The target is a GFA family protein from Alphaproteobacteria.

Target sequence: MIQASCHCGAVRMEIDQAPPQVTDCNCGLCHKLGVLWAYYQQPQVRMTGETVAYMQGDRTLTSHHCPTCGCTTHWQTLNPKSQRMAVNARLMPPELLAGMTVEKLDGAHDFEVLGHYAFGTLPTG

Starting minibinder sequence: GEFERLYKEARELMRKVKKKYGEDANYLYDEMNEAKDFNIYGYVEKALKAIREVIEEQKELLAQ

Computed backbone of the complex, before any changes:
């Protein structure tokens, strides 16, 4: 069981399990957001608090953020036959990300996996 | 391993299916993503079954 939240605490998530890896997508939106995605089915993530949806491009998904502090919280598919979603793993406890396998995804072009790296941690103040 | 090779095959086939069918083929990306999730979370037999089914459907679509 993982607890995650936006910076101000207005949006909170209870998540069934830690992700085995996260995804670093280089598409225009994901690059600007600076997020790492952890994929789930919607029932695995229980959310409280209100978010604002942003939809662009081919309109296949919505990206969500906290209206108070601006943290990106999740995205979800608009496909009514799917419950697939992603949580912004940077909202999880920082120690969970230390050494986490990160998949580098070429979302800017063809969604090829470019490689994997370990999430680096340095002492931060 | 075996999933990664099959997934790469499905991606190669997907390029061809997408060229032929356009947006009508997009549901196959969702199925590929579901298979990949199974593999990532350690449900390898489910992942292999799922990705093989995607490949079979892609081959059927290309044969039409």
């Amino acid at each position: 069981m993982i607890q995650a939240s936006c910076h101000c605490g207005a949006v909170r998530m209870e998540i069934d399990q830690a992700p085995p890896q996260v995804t670093d997508c280089n598409c225009g939106l994901c690059h600007k957001l600076g997020v790492l995605w952890a994929y789930y089915q919607q029932p695995q993530v229980r959310m409280t608090g209100e978010t604002v949806a942003y939809m662009q491009g081919d309109r296949t998904l919505t990206s969500h953020h906290c209206p108070t502090c601006g943290c990106t919280t999740h995205w979800q598919t608009l496909n009514p036959k799917s419950q697939r979603m992603a949580v912004n793993a940077r909202l999880m406890p920082p120690e969970l990300l230390a050494g986490m396998t990160v998949e580098k995804l070429d979302g800017a072009h063809d969604f090829e996996v470019l490689g994997h790296y370990a999430f680096g941690t340095l002492p931060t103040g | 391993g075996e999933f990664e090779r099959l997934y790469k095959e499905a991606r190669e086939l997907m390029r061809k299916v997408k060229k032929k069918y356009g947006e009508d083929a997009n549901y196959l990306y969702d199925e590929m993503n579901e298979a990949k999730d199974f593999n990532i979370y350690g449900y390898v037999e489910k992942a292999l079954k799922a990705i093989r089914e995607v490949i079979e459907e892609q081959k059927e679509l290309l044969a039409q």

All structures and effects described here were computed, and none was measured by experiment.

## Variant 1: positions 37 and 40

Introducing p.Asp37Trp/p.Ile40Met into the binder decreased its predicted affinity for the target. Asp37, in the binder's second helix, had formed a salt bridge with target Arg84. Tryptophan instead lay against target Pro20, Gln21 and Tyr39, while Met40 kept only Gln21 of isoleucine's two partners, losing Pro20. The binder also shifted, suggesting that the added bulk was a poor exchange for the charge pair.

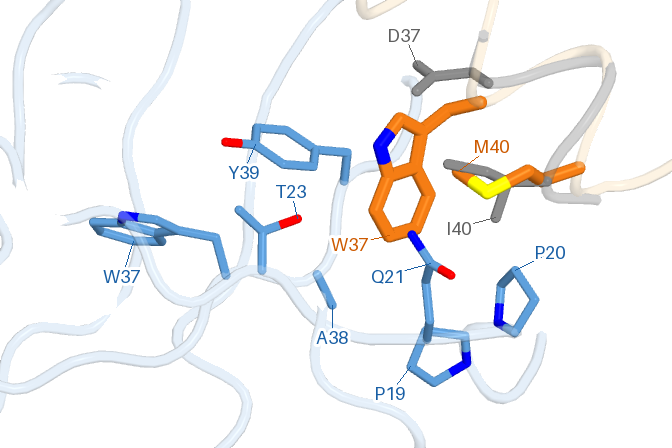
p.Asp37Trp/p.Ile40Met near target Pro20, Gln21 and Tyr39, with old side chains gray, new ones orange and target residues blue. The close-ups each come from a single predicted structure, whose polar contacts are dashed; only those that persist from model to model count as bonds in the text.

## Variant 2: positions 11 and 34

With p.Arg11Lys/p.Glu34Tyr, the modelled association seemed to deteriorate. Arg11, in the binder's first helix, had hydrogen-bonded to the backbone of target Asp110 and Phe111 and paired with Glu112. Lysine kept only the salt bridge, perhaps because it lacks arginine's broad array of hydrogen-bond donors. Tyr34 packed against target Gln41, which glutamate had only grazed, but this apparently did not compensate.

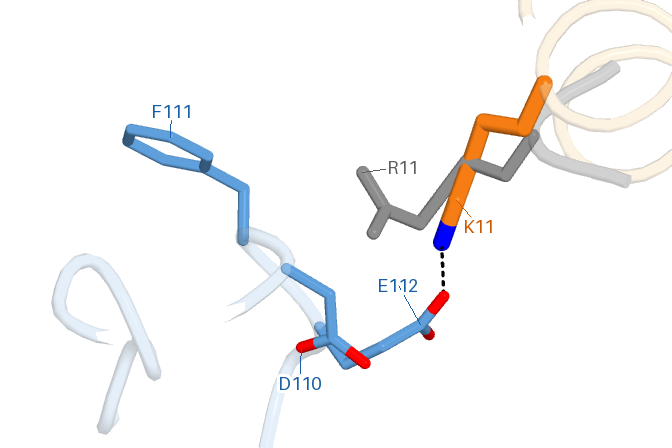
p.Arg11Lys beside target Asp110, Phe111 and Glu112.

## Variant 3: positions 30, 33 and 34

One would expect the p.Asp30His/p.Asn33His/p.Glu34Leu variant to bind much more weakly than the starting design. Asp30 had hydrogen-bonded to target Asn79, and Asn33 had rested on target Arg84. No reliable binding arrangement emerged, so the loss could not be traced to any one substitution.

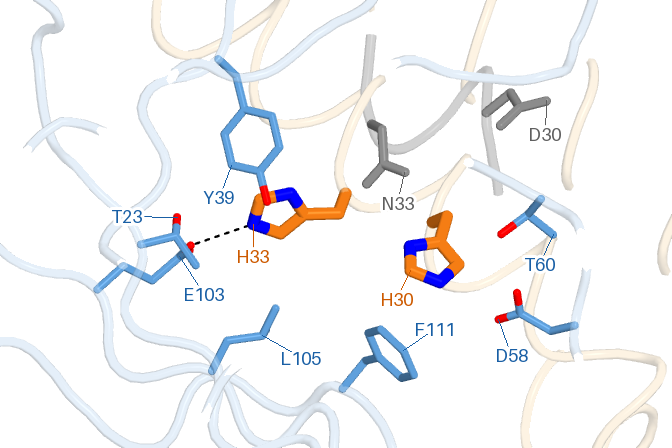
p.Asn33His/p.Asp30His with target Tyr39, Asp58, Thr60 and Phe111.

## Variant 4: positions 29 and 36

Introducing p.Tyr29Trp/p.Lys36Gln lowered the predicted affinity. Neither aromatic residue at binder position 29 made lasting contact. Lys36 had formed a salt bridge with target Glu103, whereas neutral glutamine only brushed Glu103 and Val113, making the lost charge the likelier cause.

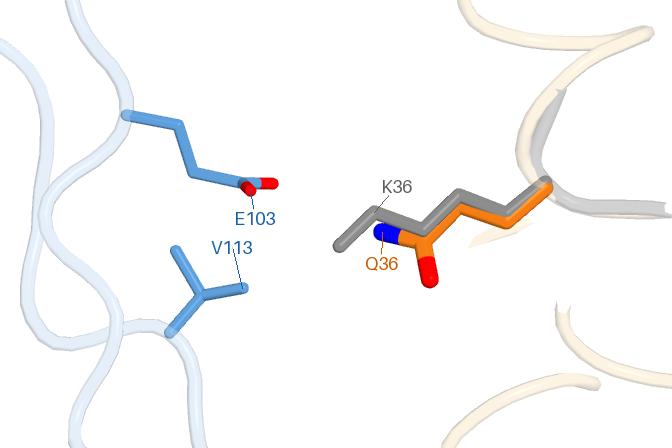
p.Lys36Gln beside target Glu103 and Val113.

## Variant 5: positions 37, 40 and 41

With p.Asp37Ala/p.Ile40Tyr/p.Tyr41Trp, the modelled association deteriorated sharply, and the binder could not be placed reliably. Alanine removed the charge that had paired with target Arg84. The larger rings may also have crowded the patch around target Pro19 and Pro20, where binder Tyr41 had packed while hydrogen-bonding to the target's Tyr39 backbone.

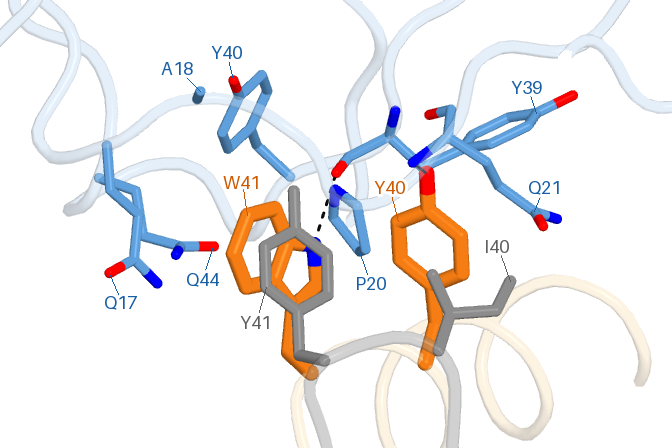
p.Tyr41Trp/p.Ile40Tyr near target Gln17, Pro20, Gln21 and Tyr39.

## Variant 6: positions 31, 34 and 40

One would expect the p.Glu31Tyr/p.Glu34Thr/p.Ile40Val variant to bind more tightly than the starting design. Tyr31 lightly touched target Asn79 and Lys81, where glutamate had made no stable contact. Thr34 remained peripheral, and Val40 preserved the packing on target Pro20 and Gln21. Binder Asp30 gained a hydrogen bond to target Thr77, which may have helped. No single substitution could be credited, and all three were carried forward as the best design so far.

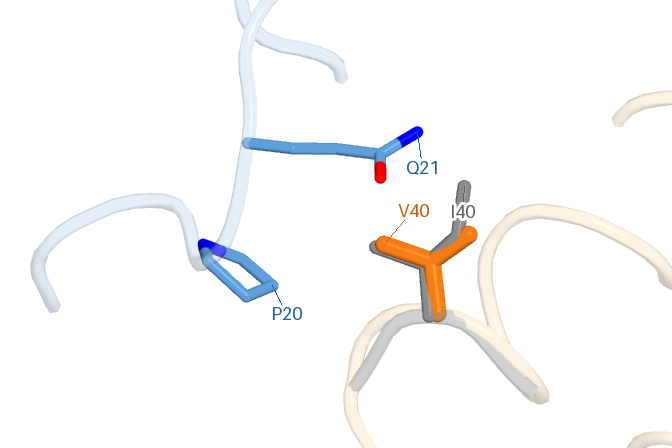
p.Ile40Val beside target Pro20 and Gln21.

## Variant 7: positions 11 and 37

Introducing p.Arg11Ile/p.Asp37Arg greatly decreased the predicted affinity and left no dependable model of the complex. Both substitutions removed salt-bridge partners: isoleucine could not pair with target Glu112, and arginine at 37 would probably repel target Arg84, which aspartate had attracted.

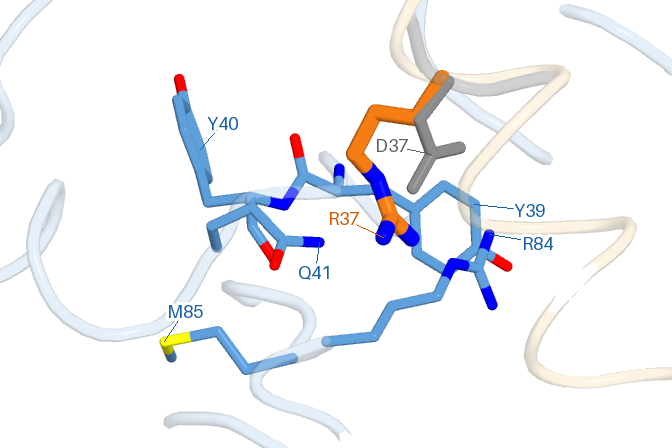
p.Asp37Arg laid onto the earlier design's pose, near target Tyr39 and Arg84.

## Variant 8: positions 11 and 31

With p.Arg11Leu/p.Tyr31Trp, the modelled association seemed to weaken. Leu11 packed on target Phe111 but gave up arginine's backbone hydrogen bonds and salt bridge. Trp31 lost tyrosine's light contacts, and binder Asp30 no longer bonded to target Thr77. A new salt bridge between binder Arg15 and target Asp110 was apparently insufficient compensation.

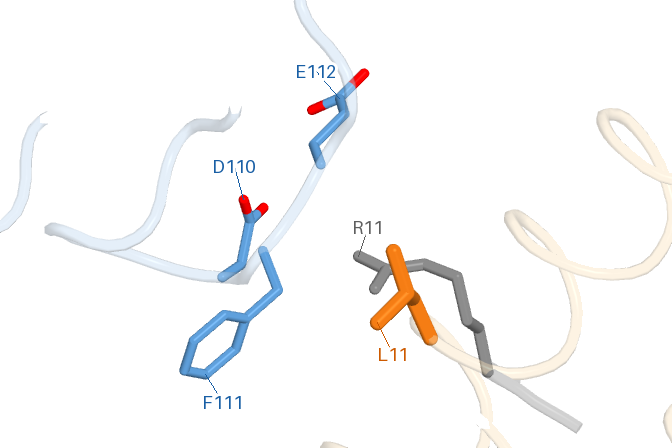
p.Arg11Leu beside target Asp110, Phe111 and Glu112.

## Variant 9: positions 31 and 41

One would expect the p.Tyr31His/p.Tyr41Leu variant to bind more weakly than the best design so far. His31 made no lasting contact. Leu41 still packed on target Gln17 and Tyr40 and made a backbone hydrogen bond to Gln17, but it lost both target prolines and the bond to Tyr39. Leucine was probably too short to span this patch.

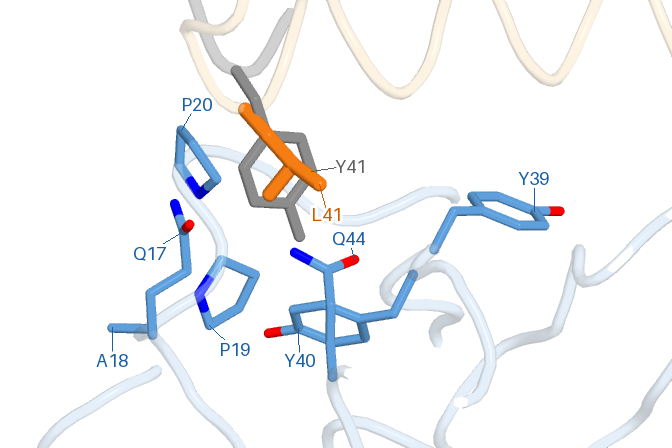
p.Tyr41Leu near target Gln17, Pro19, Pro20, Tyr39 and Tyr40.

## Variant 10: positions 32 and 40

Introducing p.Met32Ile/p.Val40Ile increased the predicted affinity. Binder position 32 stayed out of steady contact, and the restored Ile40 met the same target residues as valine, Pro20 and Gln21. The contacts did not explain the gain, although isoleucine's extra carbon might have filled the site better. This variant became the best design so far.

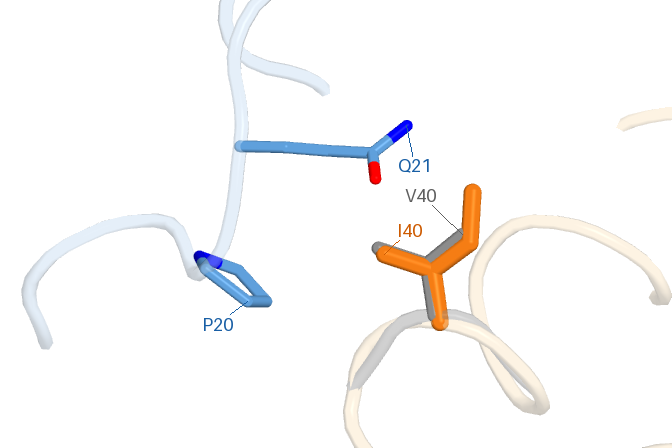
p.Val40Ile beside target Pro20 and Gln21.

## Variant 11: positions 33 and 36

With p.Asn33Ser/p.Lys36Arg, the modelled association seemed to hold. Serine rested on target Arg84 as asparagine had, and arginine preserved the salt bridge to target Glu103, suggesting that either positive side chain could serve there. Neither substitution was carried forward.

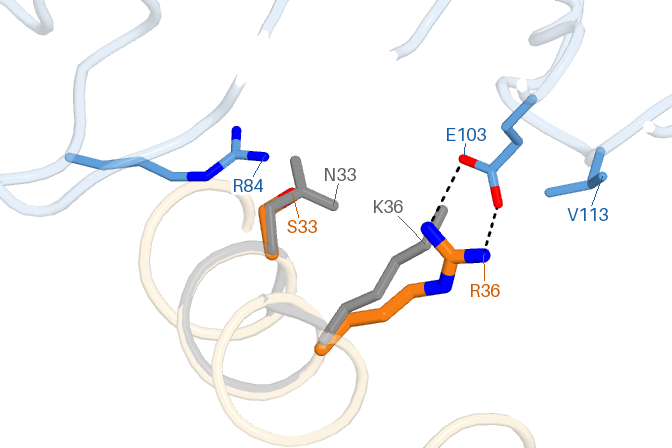
p.Lys36Arg/p.Asn33Ser with target Arg84, Glu103 and Val113.

## Variant 12: positions 11 and 41

One would expect the p.Arg11Gln/p.Tyr41Trp variant to bind far more weakly than the best design so far. Gln11 lost arginine's hold on target Asp110 and Glu112. Trp41 retained tyrosine's packing partners but not its hydrogen bond to the target's Tyr39 backbone, and binder Tyr43 lost its bond to target Gln17. Packing alone seemed unable to replace these polar contacts.

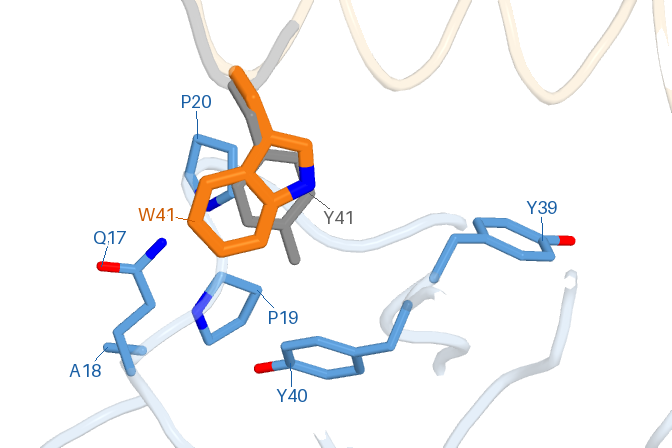
p.Tyr41Trp near target Gln17, Pro19, Pro20, Tyr39 and Tyr40.

## Variant 13: positions 37 and 41

Introducing p.Asp37Met/p.Tyr41Lys sharply reduced the predicted affinity, and no convincing binding arrangement was found. Methionine could not form a salt bridge with target Arg84, and flexible, charged lysine was presumably a poor replacement for a ring lying against the target's prolines.

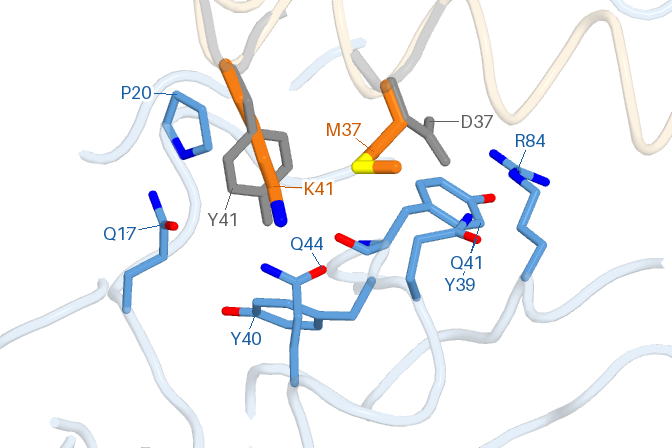
p.Tyr41Lys/p.Asp37Met laid onto the earlier design's pose, near target Pro20, Tyr39 and Arg84.

## Variant 14: positions 34 and 41

With p.Thr34Asp/p.Tyr41Phe, the modelled association deteriorated markedly. Asp34 gained a hydrogen bond to target Ser82, but Phe41 lost target Pro19 and the bond to the Tyr39 backbone. Binder Asp30, Asp37 and Tyr43 also each lost a contact. Phenylalanine differs from tyrosine only by the hydroxyl, which pointed to that group as an anchor, although Asp34 may have shared responsibility.

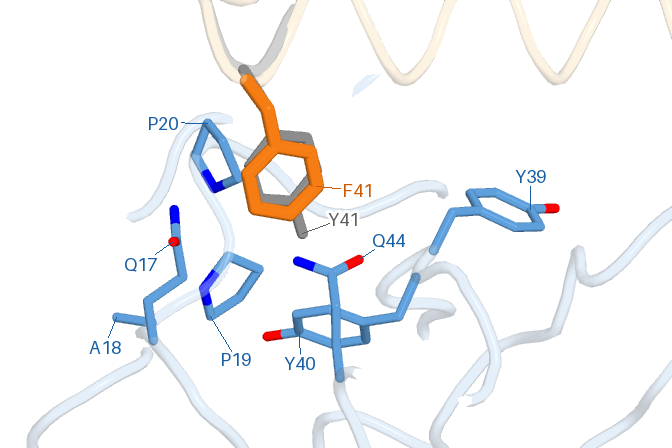
p.Tyr41Phe near target Gln17, Pro19, Pro20, Tyr39 and Tyr40.

## Variant 15: positions 30, 41 and 43

One would expect the p.Asp30Thr/p.Tyr41Leu/p.Tyr43Phe variant to bind much more weakly than the best design so far. Thr30 lost aspartate's hydrogen bonds to target Thr77 and Asn79. Leu41 again exchanged the bond to target Tyr39 for a backbone bond to Gln17, while Phe43, in a binder loop, lacked the hydroxyl to bond with that glutamine. These polar losses probably added up.

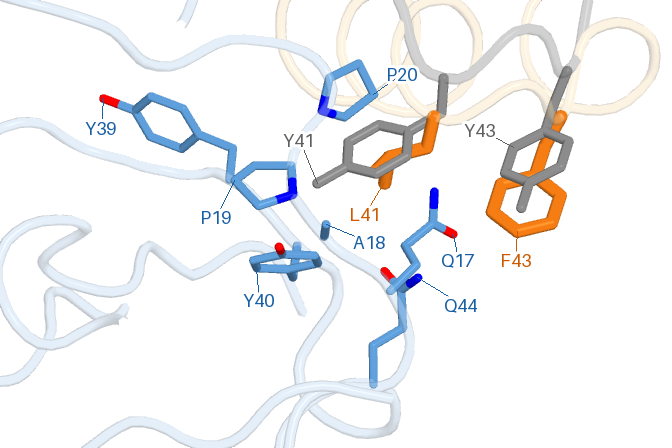
p.Tyr41Leu/p.Tyr43Phe near target Gln17, Pro20, Tyr39 and Gln44.

## Variant 16: positions 33 and 54

Introducing p.Asn33Phe/p.Val54Ala raised the predicted affinity. Phe33 kept asparagine's contact with target Arg84 and also reached target Phe111, against which binder Arg11 and Tyr29 now packed as well. Binder Phe38 additionally met target Gln41. Position 54, in the third helix, made no stable contact before or after, so the aromatic cluster was the likelier explanation. Both substitutions entered the best design so far.

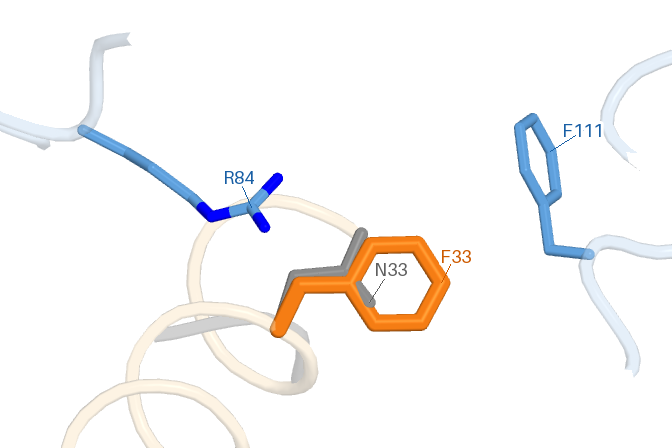
p.Asn33Phe with target Arg84 and Phe111.

## Variant 17: positions 33 and 36

With p.Phe33Met/p.Lys36Val, the modelled association seemed to deteriorate greatly. Met33 still touched target Arg84, but both it and binder Arg11 were out of contact with target Phe111. Val36 lost the salt bridge to target Glu103. Weakening these neighboring attachments together plausibly explained the size of the decline.

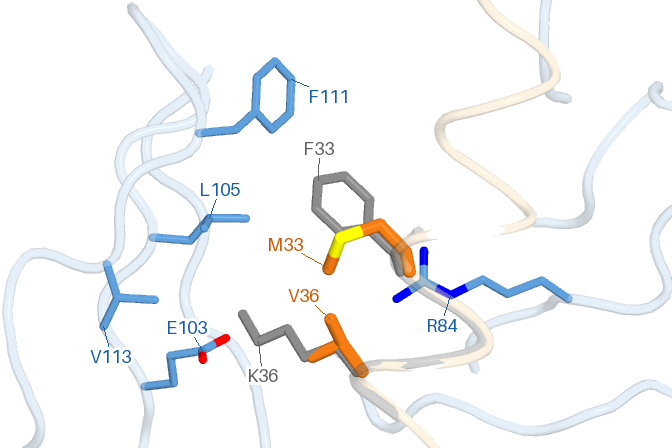
p.Phe33Met/p.Lys36Val with target Arg84, Glu103 and Phe111.

## The final design

Variant 16 was the best overall, with a confidently modelled interface and a predicted affinity far above that of the starting design. Its net changes were p.Glu31Tyr/p.Met32Ile/p.Asn33Phe/p.Glu34Thr/p.Val54Ala.

Final sequence: GEFERLYKEARELMRKVKKKYGEDANYLYDYIFTAKDFNIYGYVEKALKAIREAIEEQKELLAQ

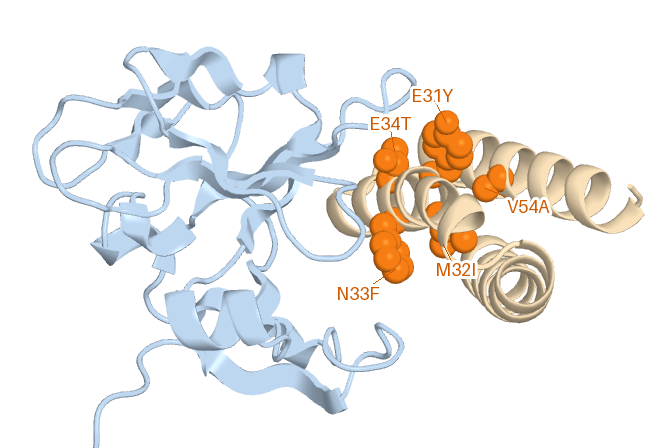
The final complex, with the target pale blue, the binder pale orange and side chains that differ from the start as orange spheres.

Although substitutions were always tested in combination, the predictions favored a consistent set of polar anchors on the binder. These were arginine at 11 for target Glu112 and the adjacent backbone, aspartate at 30 for target Thr77 and Asn79, a positive side chain at 36 for target Glu103, and aspartate at 37 for target Arg84. Tyrosine at 41 supplied both a ring for the target's prolines and a hydrogen bond to its Tyr39 backbone, with binder Tyr43 bonding to target Gln17 nearby.

Around these anchors, the predictions favored phenylalanine at 33 against target Arg84 and Phe111, a compact branched residue at 40 against target Pro20 and Gln21, and tyrosine at 31, which in the final model bonded to target Asn79 and packed on Lys81. They disfavored neutralizing or reversing the paired charges, replacing Arg11 even with lysine, and exchanging Tyr41 even for another aromatic residue.